# Reading a Binding Site: Substitutions Against a Nucleotidyltransferase Domain

F64 gives this site its character: a large aromatic side chain on a helix of the target, a bacterial nucleotidyltransferase domain-containing protein. Around it the target offers two greasy neighbours, L57 and A61, along with acids (D58, E60, E75), bases (R65, R68) and a proline, P76. A good partner has to satisfy both the oily and the charged parts.

Target: MDKQQAINLVRRYADVIRGQFPVRKVVLFGSYAHDTAHEYSDIDVAVLVEHIEGDLLDLEATLFRLGRGVDYRIEPVLREEGHDPSGLTAEILRTGHVVYSAV

The binder is a 92-residue helical minibinder. Helices 1 and 2 and the loop between them face the target.

Starting design: QSFYDKLSPKERKELEKRAKKVFKKLKEEGASDEEIDDIIVFVLKKMAKEKGKNSKEALSIALSLLERIKGNEKYKFDYDKVENKLKRYYEQ

The predicted pose of the binder on its target:
Amino acid sequence: MDKQQAINLVRRYADVIRGQFPVRKVVLFGSYAHDTAHEYSDIDVAVLVEHIEGDLLDLEATLFRLGRGVDYRIEPVLREEGHDPSGLTAEILRTGHVVYSAV
Amino acid sequence: QSFYDKLSPKERKELEKRAKKVFKKLKEEGASDEEIDDIIVFVLKKMAKEKGKNSKEALSIALSLLERIKGNEKYKFDYDKVENKLKRYYEQ
Repeated sequence: MDKQQAINLVRRYADVIRGQFPVRKVVLFGSYAHDTAHEYSDIDVAVLVEHIEGDLLDLEATLFRLGRGVDYRIEPVLREEGHDPSGLTAEILRTGHVVYSAV
Repeated sequence: QSFYDKLSPKERKELEKRAKKVFKKLKEEGASDEEIDDIIVFVLKKMAKEKGKNSKEALSIALSLLERIKGNEKYKFDYDKVENKLKRYYEQ
């Protein structure tokens, strides 16, 4: 699977999760974003919301379950837009591929 | 012997409780028996990453947690499949 195919899967994933999460952005990052993916690589997806409401592990597990309906390789991380003390979200946005952005 | 056993009793109890709570909630939300194997792998990887400094420690934690949830008949899953996926993930 190449990068464009991964982008298409992540776009479908964004459509699925928008019904249940207040999504601001969906970003493809990691090996598929850098064209370094191999046969066993996950499709790394950052889901950015304005505020995380609830338990992070529960919410990420729900995002993972929803991803199985699209492609079982999808591995989500849930990030809060505007609160990024580690700088990880900024790095994902800098090096990743924004697939969906809310208005 | 295992890195999991070096965690405090409080830490081990909290990890086990947290894993069981997540799996219960996902079943209540409609996760199928066919989905549950991969969900267990995902959750255990996330929890192990929080505590293990490297792949060897993370694998030890993930496998120990898996063994502790093994007897939970509420979460019918293929133990050998999950164990093999975790080992393959950390041994790449």

Every structure and every effect on binding described here is a model's estimate, plausible perhaps, but never tested at the bench. Each variant is compared with the reference, meaning the best design so far; the starting design is the first reference.

## 1. K46→E

Problem: K46 lies on helix 2 of the binder. What happens when this base becomes an acid, K46→E?

Solution: The substitution is predicted to weaken binding greatly, so the reference stays. K46 packs against the target's L57 and E60, forms a salt bridge with E60, and hydrogen-bonds to the backbone of P76. E46 instead sits near E60 with the same negative charge, and the binder's F42 loses its packing on E75 and P76. Repulsion between the two acids is the likely reason.

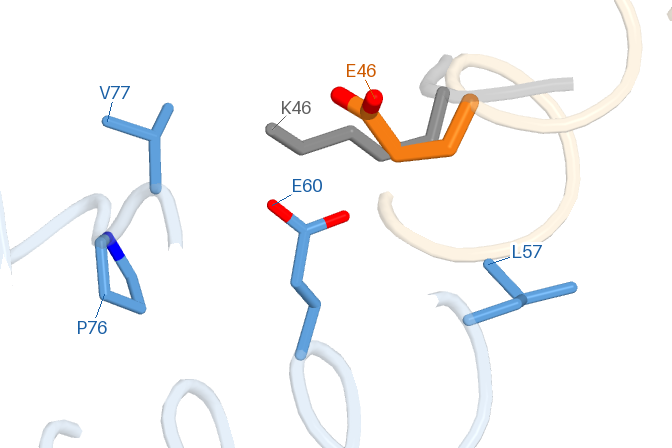
Close-up of K46→E with target residues L57, E60, P76 and V77; the old side chain is gray, the new one orange and the target's residues blue. Each close-up shows one of several predicted models, with close polar atoms joined by dashes; the text follows the consensus of the predictions, so the two can differ.

## 2. A31→E with F42→R

Problem: Two substitutions arrive together: A31→E in the loop between helices 1 and 2, and F42→R on helix 2. Does the pair help?

Solution: No; binding is predicted to be much weaker, and the reference is kept. F42 packs on the target's E60, A61, F64, E75 and P76, whereas A31 only grazes R65. The model settles on no reliable placement for the variant, so its new contacts cannot be read. Losing an aromatic ring from a greasy spot may be the cause, but the pair does not separate the two effects.

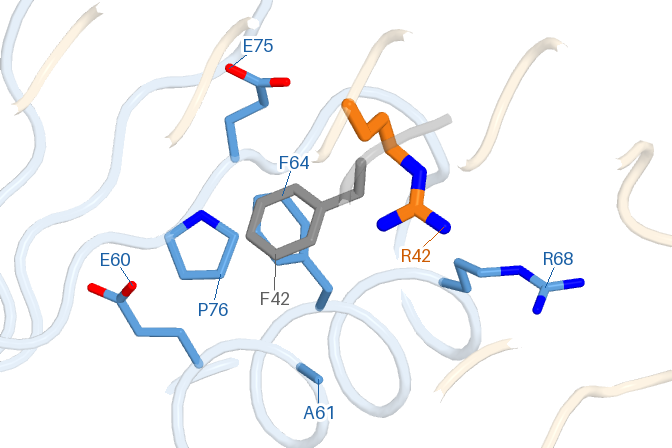
Close-up of F42→R with target residues E60, A61, F64, R68, E75 and P76.

## 3. V22→Y with F42→K

Problem: V22 is on helix 1 and F42 on helix 2. What do V22→Y and F42→K do in combination?

Solution: A large loss of binding is predicted, and the reference does not change. In the reference, V22 packs on the target's L57, while F42 covers E60, A61, F64, E75 and P76. The variant's pose is too uncertain to show what replaces these contacts. Lysine cannot supply the ring that F42 brings, a plausible reason, though Y22 may share the blame.

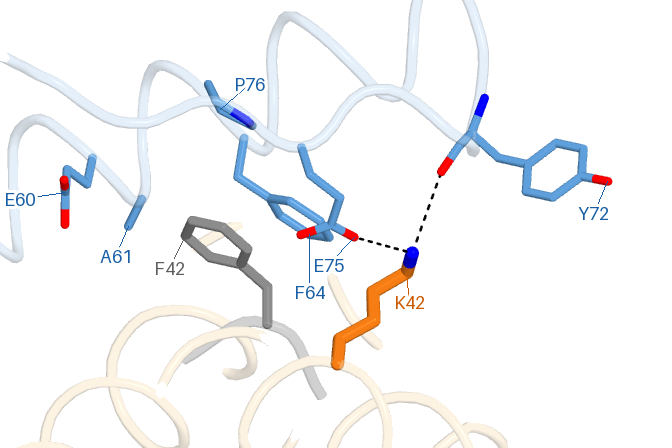
Close-up of F42→K with target residues E60, A61, F64, Y72, E75 and P76.

## 4. K46→G

Problem: What if K46 on helix 2 loses its side chain altogether, as K46→G?

Solution: This variant is also predicted to bind far more weakly, leaving the reference in place. Glycine has nothing with which to replace the lysine's packing on the target's L57 and E60, its salt bridge with E60 or its hydrogen bond to the backbone of P76. That loss probably explains the result, although the variant's own pose is not reliable.

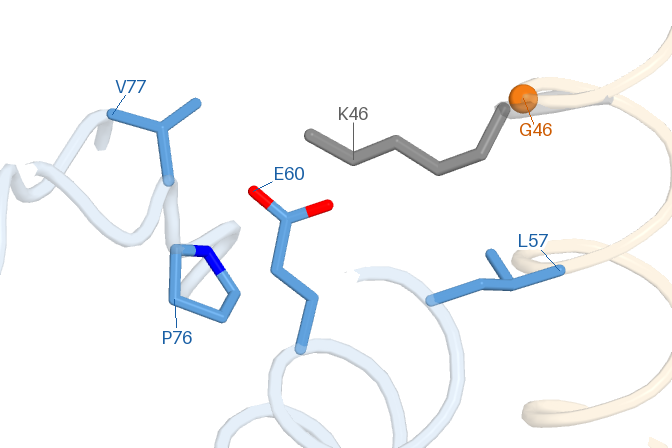
Close-up of K46→G, laid onto the earlier design's pose, with target residues L57, E60, P76 and V77.

## 5. M47→L with D80→N

Problem: M47→L exchanges one greasy side chain for another on helix 2, while D80→N removes a charge on helix 4. How does the pair fare?

Solution: The pair is predicted to strengthen binding, and the variant becomes the new reference. L47 packs on the target's L57 just as M47 does, and residue 80 has no lasting target contact before or after. Elsewhere the binder's E35 gains a salt bridge with R65, while R18 loses its packing on L57 and L26 its packing on A61. These mixed changes do not clearly explain the gain, nor show which substitution brings it.

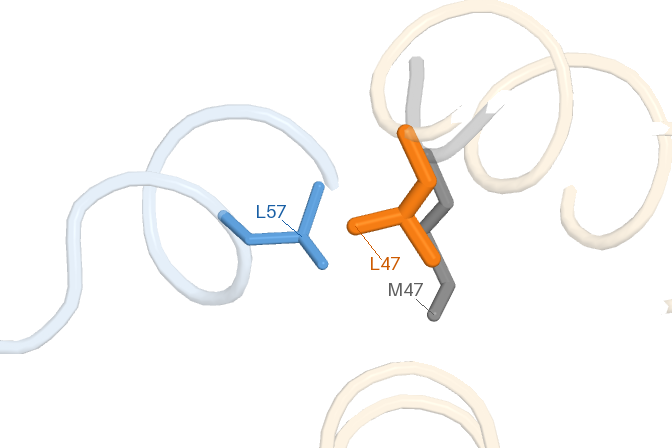
Close-up of M47→L with target residue L57.

## 6. K25→R with L47→D

Problem: K25→R keeps a positive charge on helix 1; L47→D puts a negative charge on helix 2. What is the joint effect on the reference, which now carries L47 and N80?

Solution: Binding is predicted to weaken greatly, so both substitutions are dropped. R25 gains a salt bridge with the target's D58 and a hydrogen bond to T62, where K25 only brushes D58. D47, however, hardly meets L57, on which L47 packs. The whole pose shifts, and the binder's K46 loses its packing on L57. A charged side chain is a poor match for a greasy leucine, which may outweigh the gains at position 25.

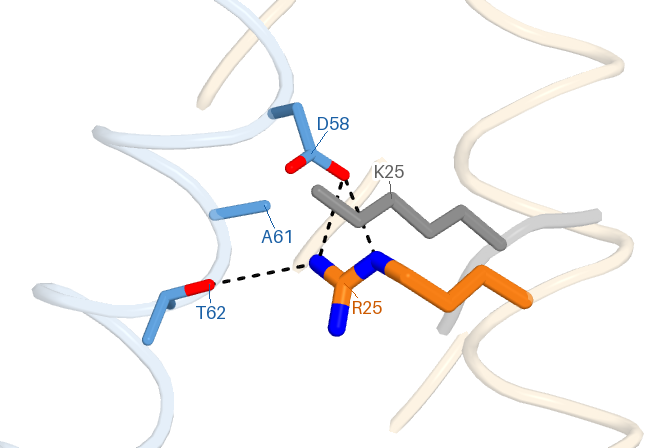
Close-up of K25→R with target residues D58, A61 and T62.

## 7. F42→L

Problem: F42→L, made alone, keeps the side chain greasy but removes the ring. Is that enough?

Solution: It is not: the variant is predicted to bind much more weakly, and the reference holds. F42 packs on the target's E60, A61, F64, E75 and P76, and no trustworthy pose shows what L42 would touch. Since leucine is also greasy, the likely reason is its smaller size and missing aromatic ring.

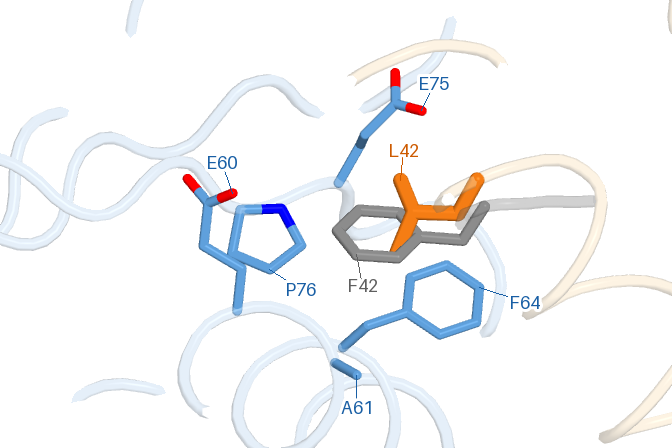
Close-up of F42→L with target residues E60, A61, F64, E75 and P76.

## 8. V22→Y with K46→Y

Problem: V22→Y and K46→Y place a tyrosine on each of the two helices facing the target. Do the extra rings pay off?

Solution: They do not; the prediction is a large loss, and the reference remains. Y22 packs on the target's A61 rather than on L57 and D58, as V22 does. Y46 packs on L56, L57 and E60 and hydrogen-bonds to the backbone of L57, but the lysine's salt bridge with E60 and its bond to P76 are gone. The missing positive charge beside E60 is a likely factor, though either tyrosine could contribute.

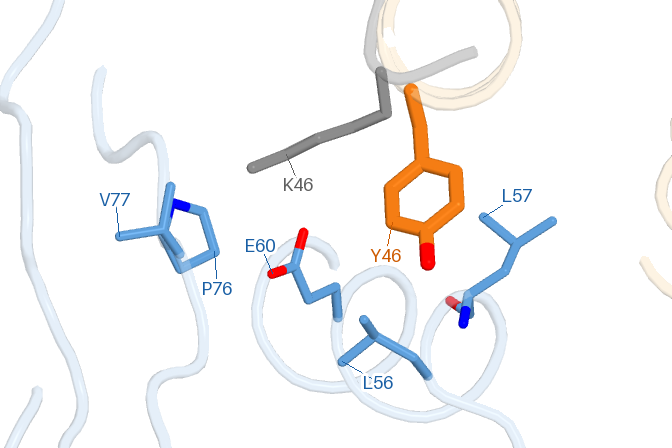
Close-up of K46→Y with target residues L56, L57, E60, P76 and V77.

## 9. E35→D with F42→K

Problem: E35→D shortens an acid on helix 2, and F42→K swaps a ring for a charged chain on the same helix. What follows?

Solution: Binding is predicted to become far weaker, and neither substitution is carried forward. In the reference, E35 forms a salt bridge with the target's R65, and F42 packs on E60, A61, F64, E75 and P76. How the variant sits remains unclear. Loss of the aromatic ring is a reasonable suspect, but the effect of the shorter acid cannot be separated from it.

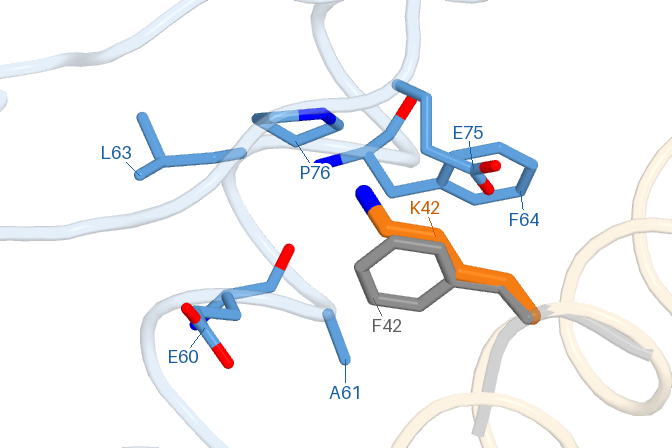
Close-up of F42→K, laid onto the earlier design's pose, with target residues E60, A61, L63, F64, E75 and P76.

## 10. I39→Y

Problem: I39 is a greasy residue on helix 2. Does the larger, aromatic I39→Y improve on it?

Solution: The substitution is predicted to weaken binding, plainly but not drastically, and I39 stays. Y39 keeps the packing on the target's F64 and R65 and adds R68. The binder's E35 switches its salt bridge from R65 to R68, and D38 loses its packing on F64. Tyrosine's bulk may disturb these neighbours, though new contacts from L26 and E29 make the count of gains and losses inconclusive.

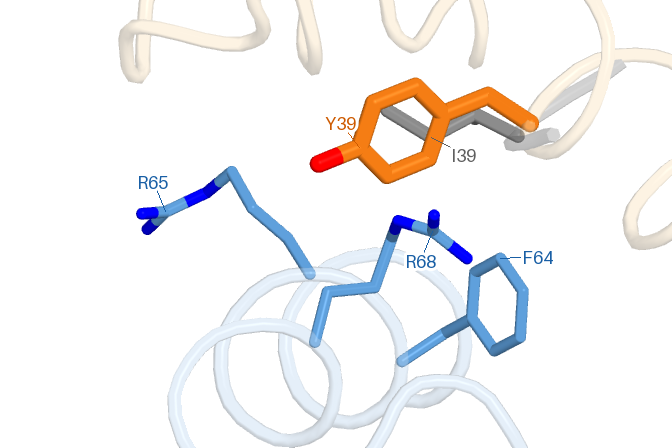
Close-up of I39→Y with target residues F64, R65 and R68.

## 11. V22→T

Problem: V22→T exchanges a greasy side chain on helix 1 for one of similar size that carries a hydroxyl. Which suits the target better?

Solution: Threonine does: the variant is predicted to strengthen binding and becomes the reference. T22 still packs on the target's L57, and now hydrogen-bonds to D58, which V22 merely packs against. Nearby, the binder's K21 gains a salt bridge with D58, while E35 loses its salt bridge with R65. A small side chain that is partly greasy and partly polar seems to fit between a leucine and an acid.

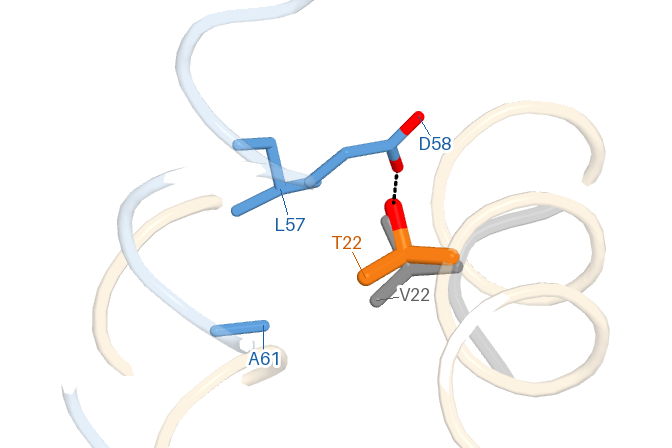
Close-up of V22→T with target residues L57, D58 and A61.

## 12. K24→E with I36→M

Problem: K24→E reverses a charge on helix 1, and I36→M changes a greasy residue on helix 2. Can they matter if neither position has a lasting contact with the target?

Solution: Together they are predicted to strengthen binding, and the variant is the new reference. Neither new side chain touches the target steadily. The changes appear in the loop region instead, where the backbones of the binder's E29 and G30 hydrogen-bond to the target's R65 and A31 packs on it. An indirect effect through the binder's own shape is possible, but the contacts do not establish it or divide the credit.

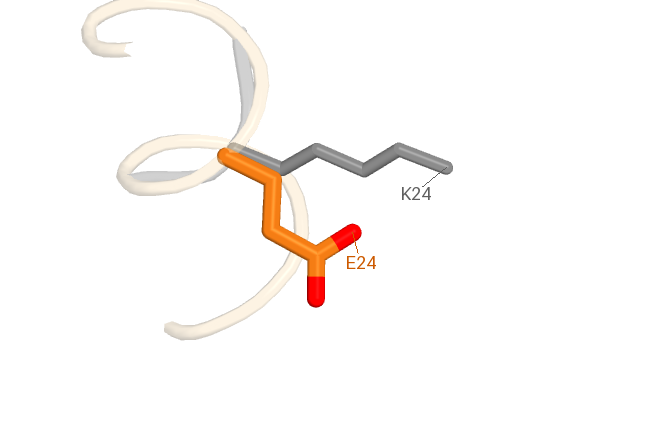
Close-up of K24→E, with no target residue close enough to be drawn.

## 13. K25→H with A31→W

Problem: K25→H alters helix 1, and A31→W puts a very large ring in the loop. How does the reference take them?

Solution: Badly, by prediction: binding weakens greatly, and the reference is unchanged. H25 packs on the target's D58 as K25 does, and W31 packs on A61 as well as R65. Yet the binder's K21 loses its salt bridge with D58, L26 its packing on R65, and E29 its hydrogen bond to T62. Tryptophan's bulk may displace these neighbours, but K25→H could also play a part.

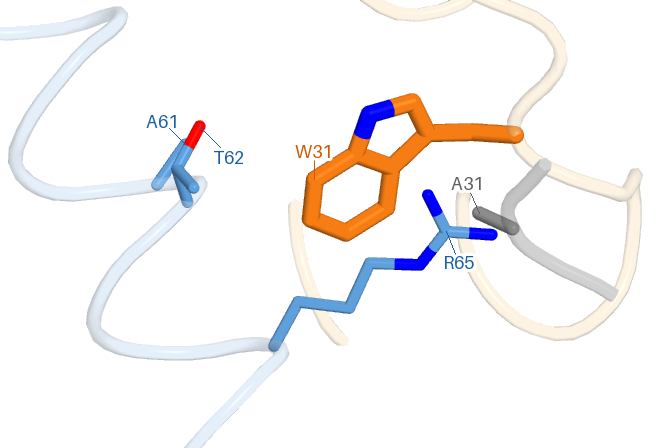
Close-up of A31→W with target residues A61, T62 and R65.

## 14. L26→Y with F42→N

Problem: L26→Y adds a ring on helix 1, while F42→N removes one from helix 2. Do they balance?

Solution: The pair is predicted to weaken binding severely, so the reference stands. L26 packs on the target's A61 and R65, and F42 on E60, A61, F64, E75 and P76. No dependable pose exists for the variant. Asparagine is small and polar, a poor stand-in for phenylalanine, though L26→Y is not cleared of blame.

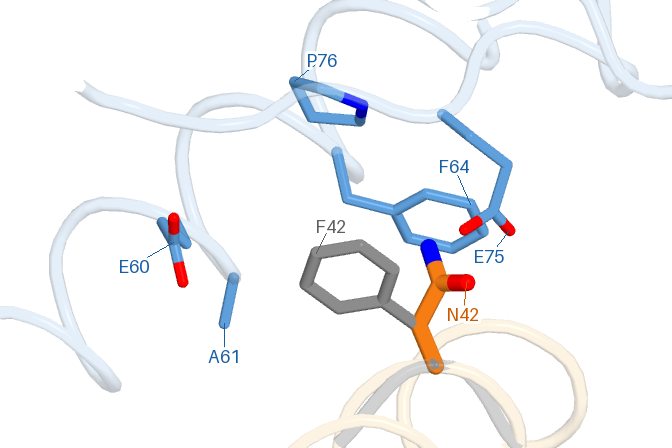
Close-up of F42→N, laid onto the earlier design's pose, with target residues E60, A61, F64, E75 and P76.

## 15. V43→Q

Problem: V43→Q makes a greasy position on helix 2 polar. Does the new hydrogen-bonding ability help?

Solution: A large weakening is predicted, and V43 is retained. Q43 still packs on the target's L57 and even hydrogen-bonds to its backbone. Meanwhile the binder's T22 loses its packing on L57, K21 its salt bridge with D58, and L26 its packing on R65. The longer, polar side chain probably fits less well here than compact valine.

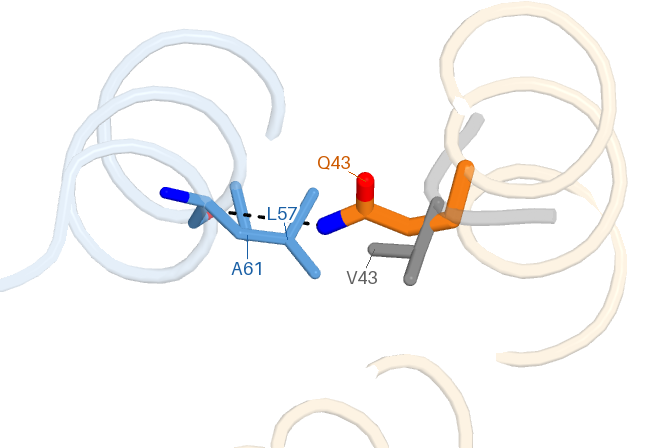
Close-up of V43→Q with target residues L57 and A61.

## 16. A31→I with V43→Y

Problem: A31→I enlarges a loop residue, and V43→Y enlarges one on helix 2. Is there room for both?

Solution: Apparently not, since binding is predicted to be far weaker and the reference is kept. A31 packs on the target's R65 and V43 on L57, but the variant's arrangement cannot be read with confidence. Excess bulk is a fair guess, without showing which position suffers.

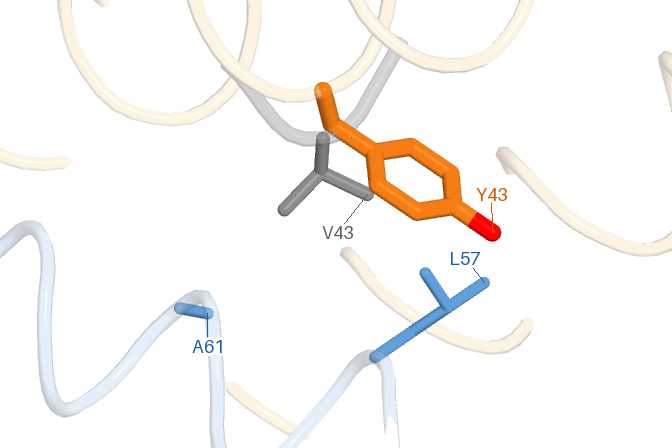
Close-up of V43→Y with target residues L57 and A61.

## 17. R18→I with F42→V

Problem: R18→I removes a charge from helix 1, and F42→V trades a ring for a small greasy side chain on helix 2. What is the result?

Solution: The variant is predicted to bind much more weakly and is set aside. R18 makes only slight contact with the target's L57, whereas F42 packs on E60, A61, F64, E75 and P76. The new pose is unresolved. Valine's small size and lack of a ring offer a likely explanation, with some doubt left by R18→I.

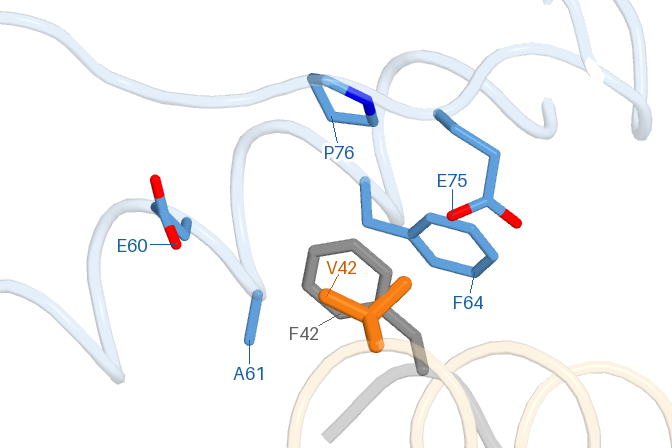
Close-up of F42→V with target residues E60, A61, F64, E75 and P76.

## What this target wants from a binder

The best design is the reference reached with K24→E and I36→M. It also carries V22→T, M47→L and D80→N, and is predicted to bind far more strongly than the starting design.

Final design: QSFYDKLSPKERKELEKRAKKTFEKLKEEGASDEEMDDIIVFVLKKLAKEKGKNSKEALSIALSLLERIKGNEKYKFDYNKVENKLKRYYEQ

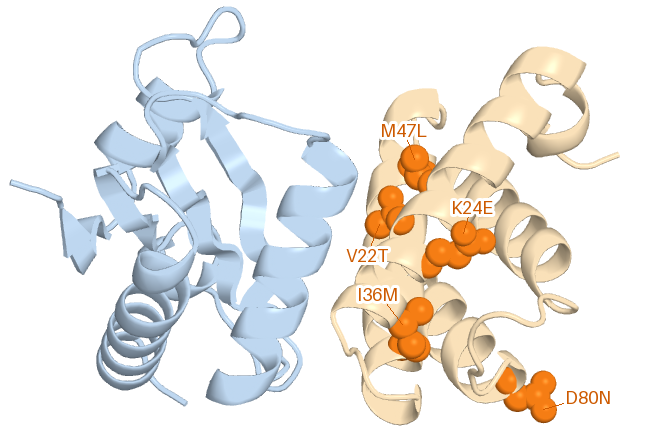
The whole final complex, with the target pale blue, the binder pale orange, and the side chains that differ from the start as orange spheres.

The predictions favor phenylalanine at position 42, set against the target's F64, A61 and P76. Leucine fails there alone; arginine, lysine, asparagine and valine fail only in company, so their evidence is weaker. Position 46 favors lysine, whose positive charge meets E60: glutamate and glycine each do badly alone, and tyrosine does badly in a pair.

Facing L57, compact greasy side chains look best. Valine at 43 is preferred to glutamine, and leucine at 47 belongs to a successful pair, while aspartate there belongs to a failed one. At 22, threonine suits both L57 and D58; tyrosine appears only in failed pairs. At 39, isoleucine is preferred to tyrosine beside F64 and R65.

Acids at 35 and 38 face R65 and R68, a sensible match of charge, but position 38 is untested and 35 is tried only in a pair. Larger residues at loop position 31 occur only in failed pairs, so keeping alanine is the cautious choice. Above all, the predictions advise against giving up the ring at 42 or the positive charge at 46, and against assuming that an added contact means a better binder.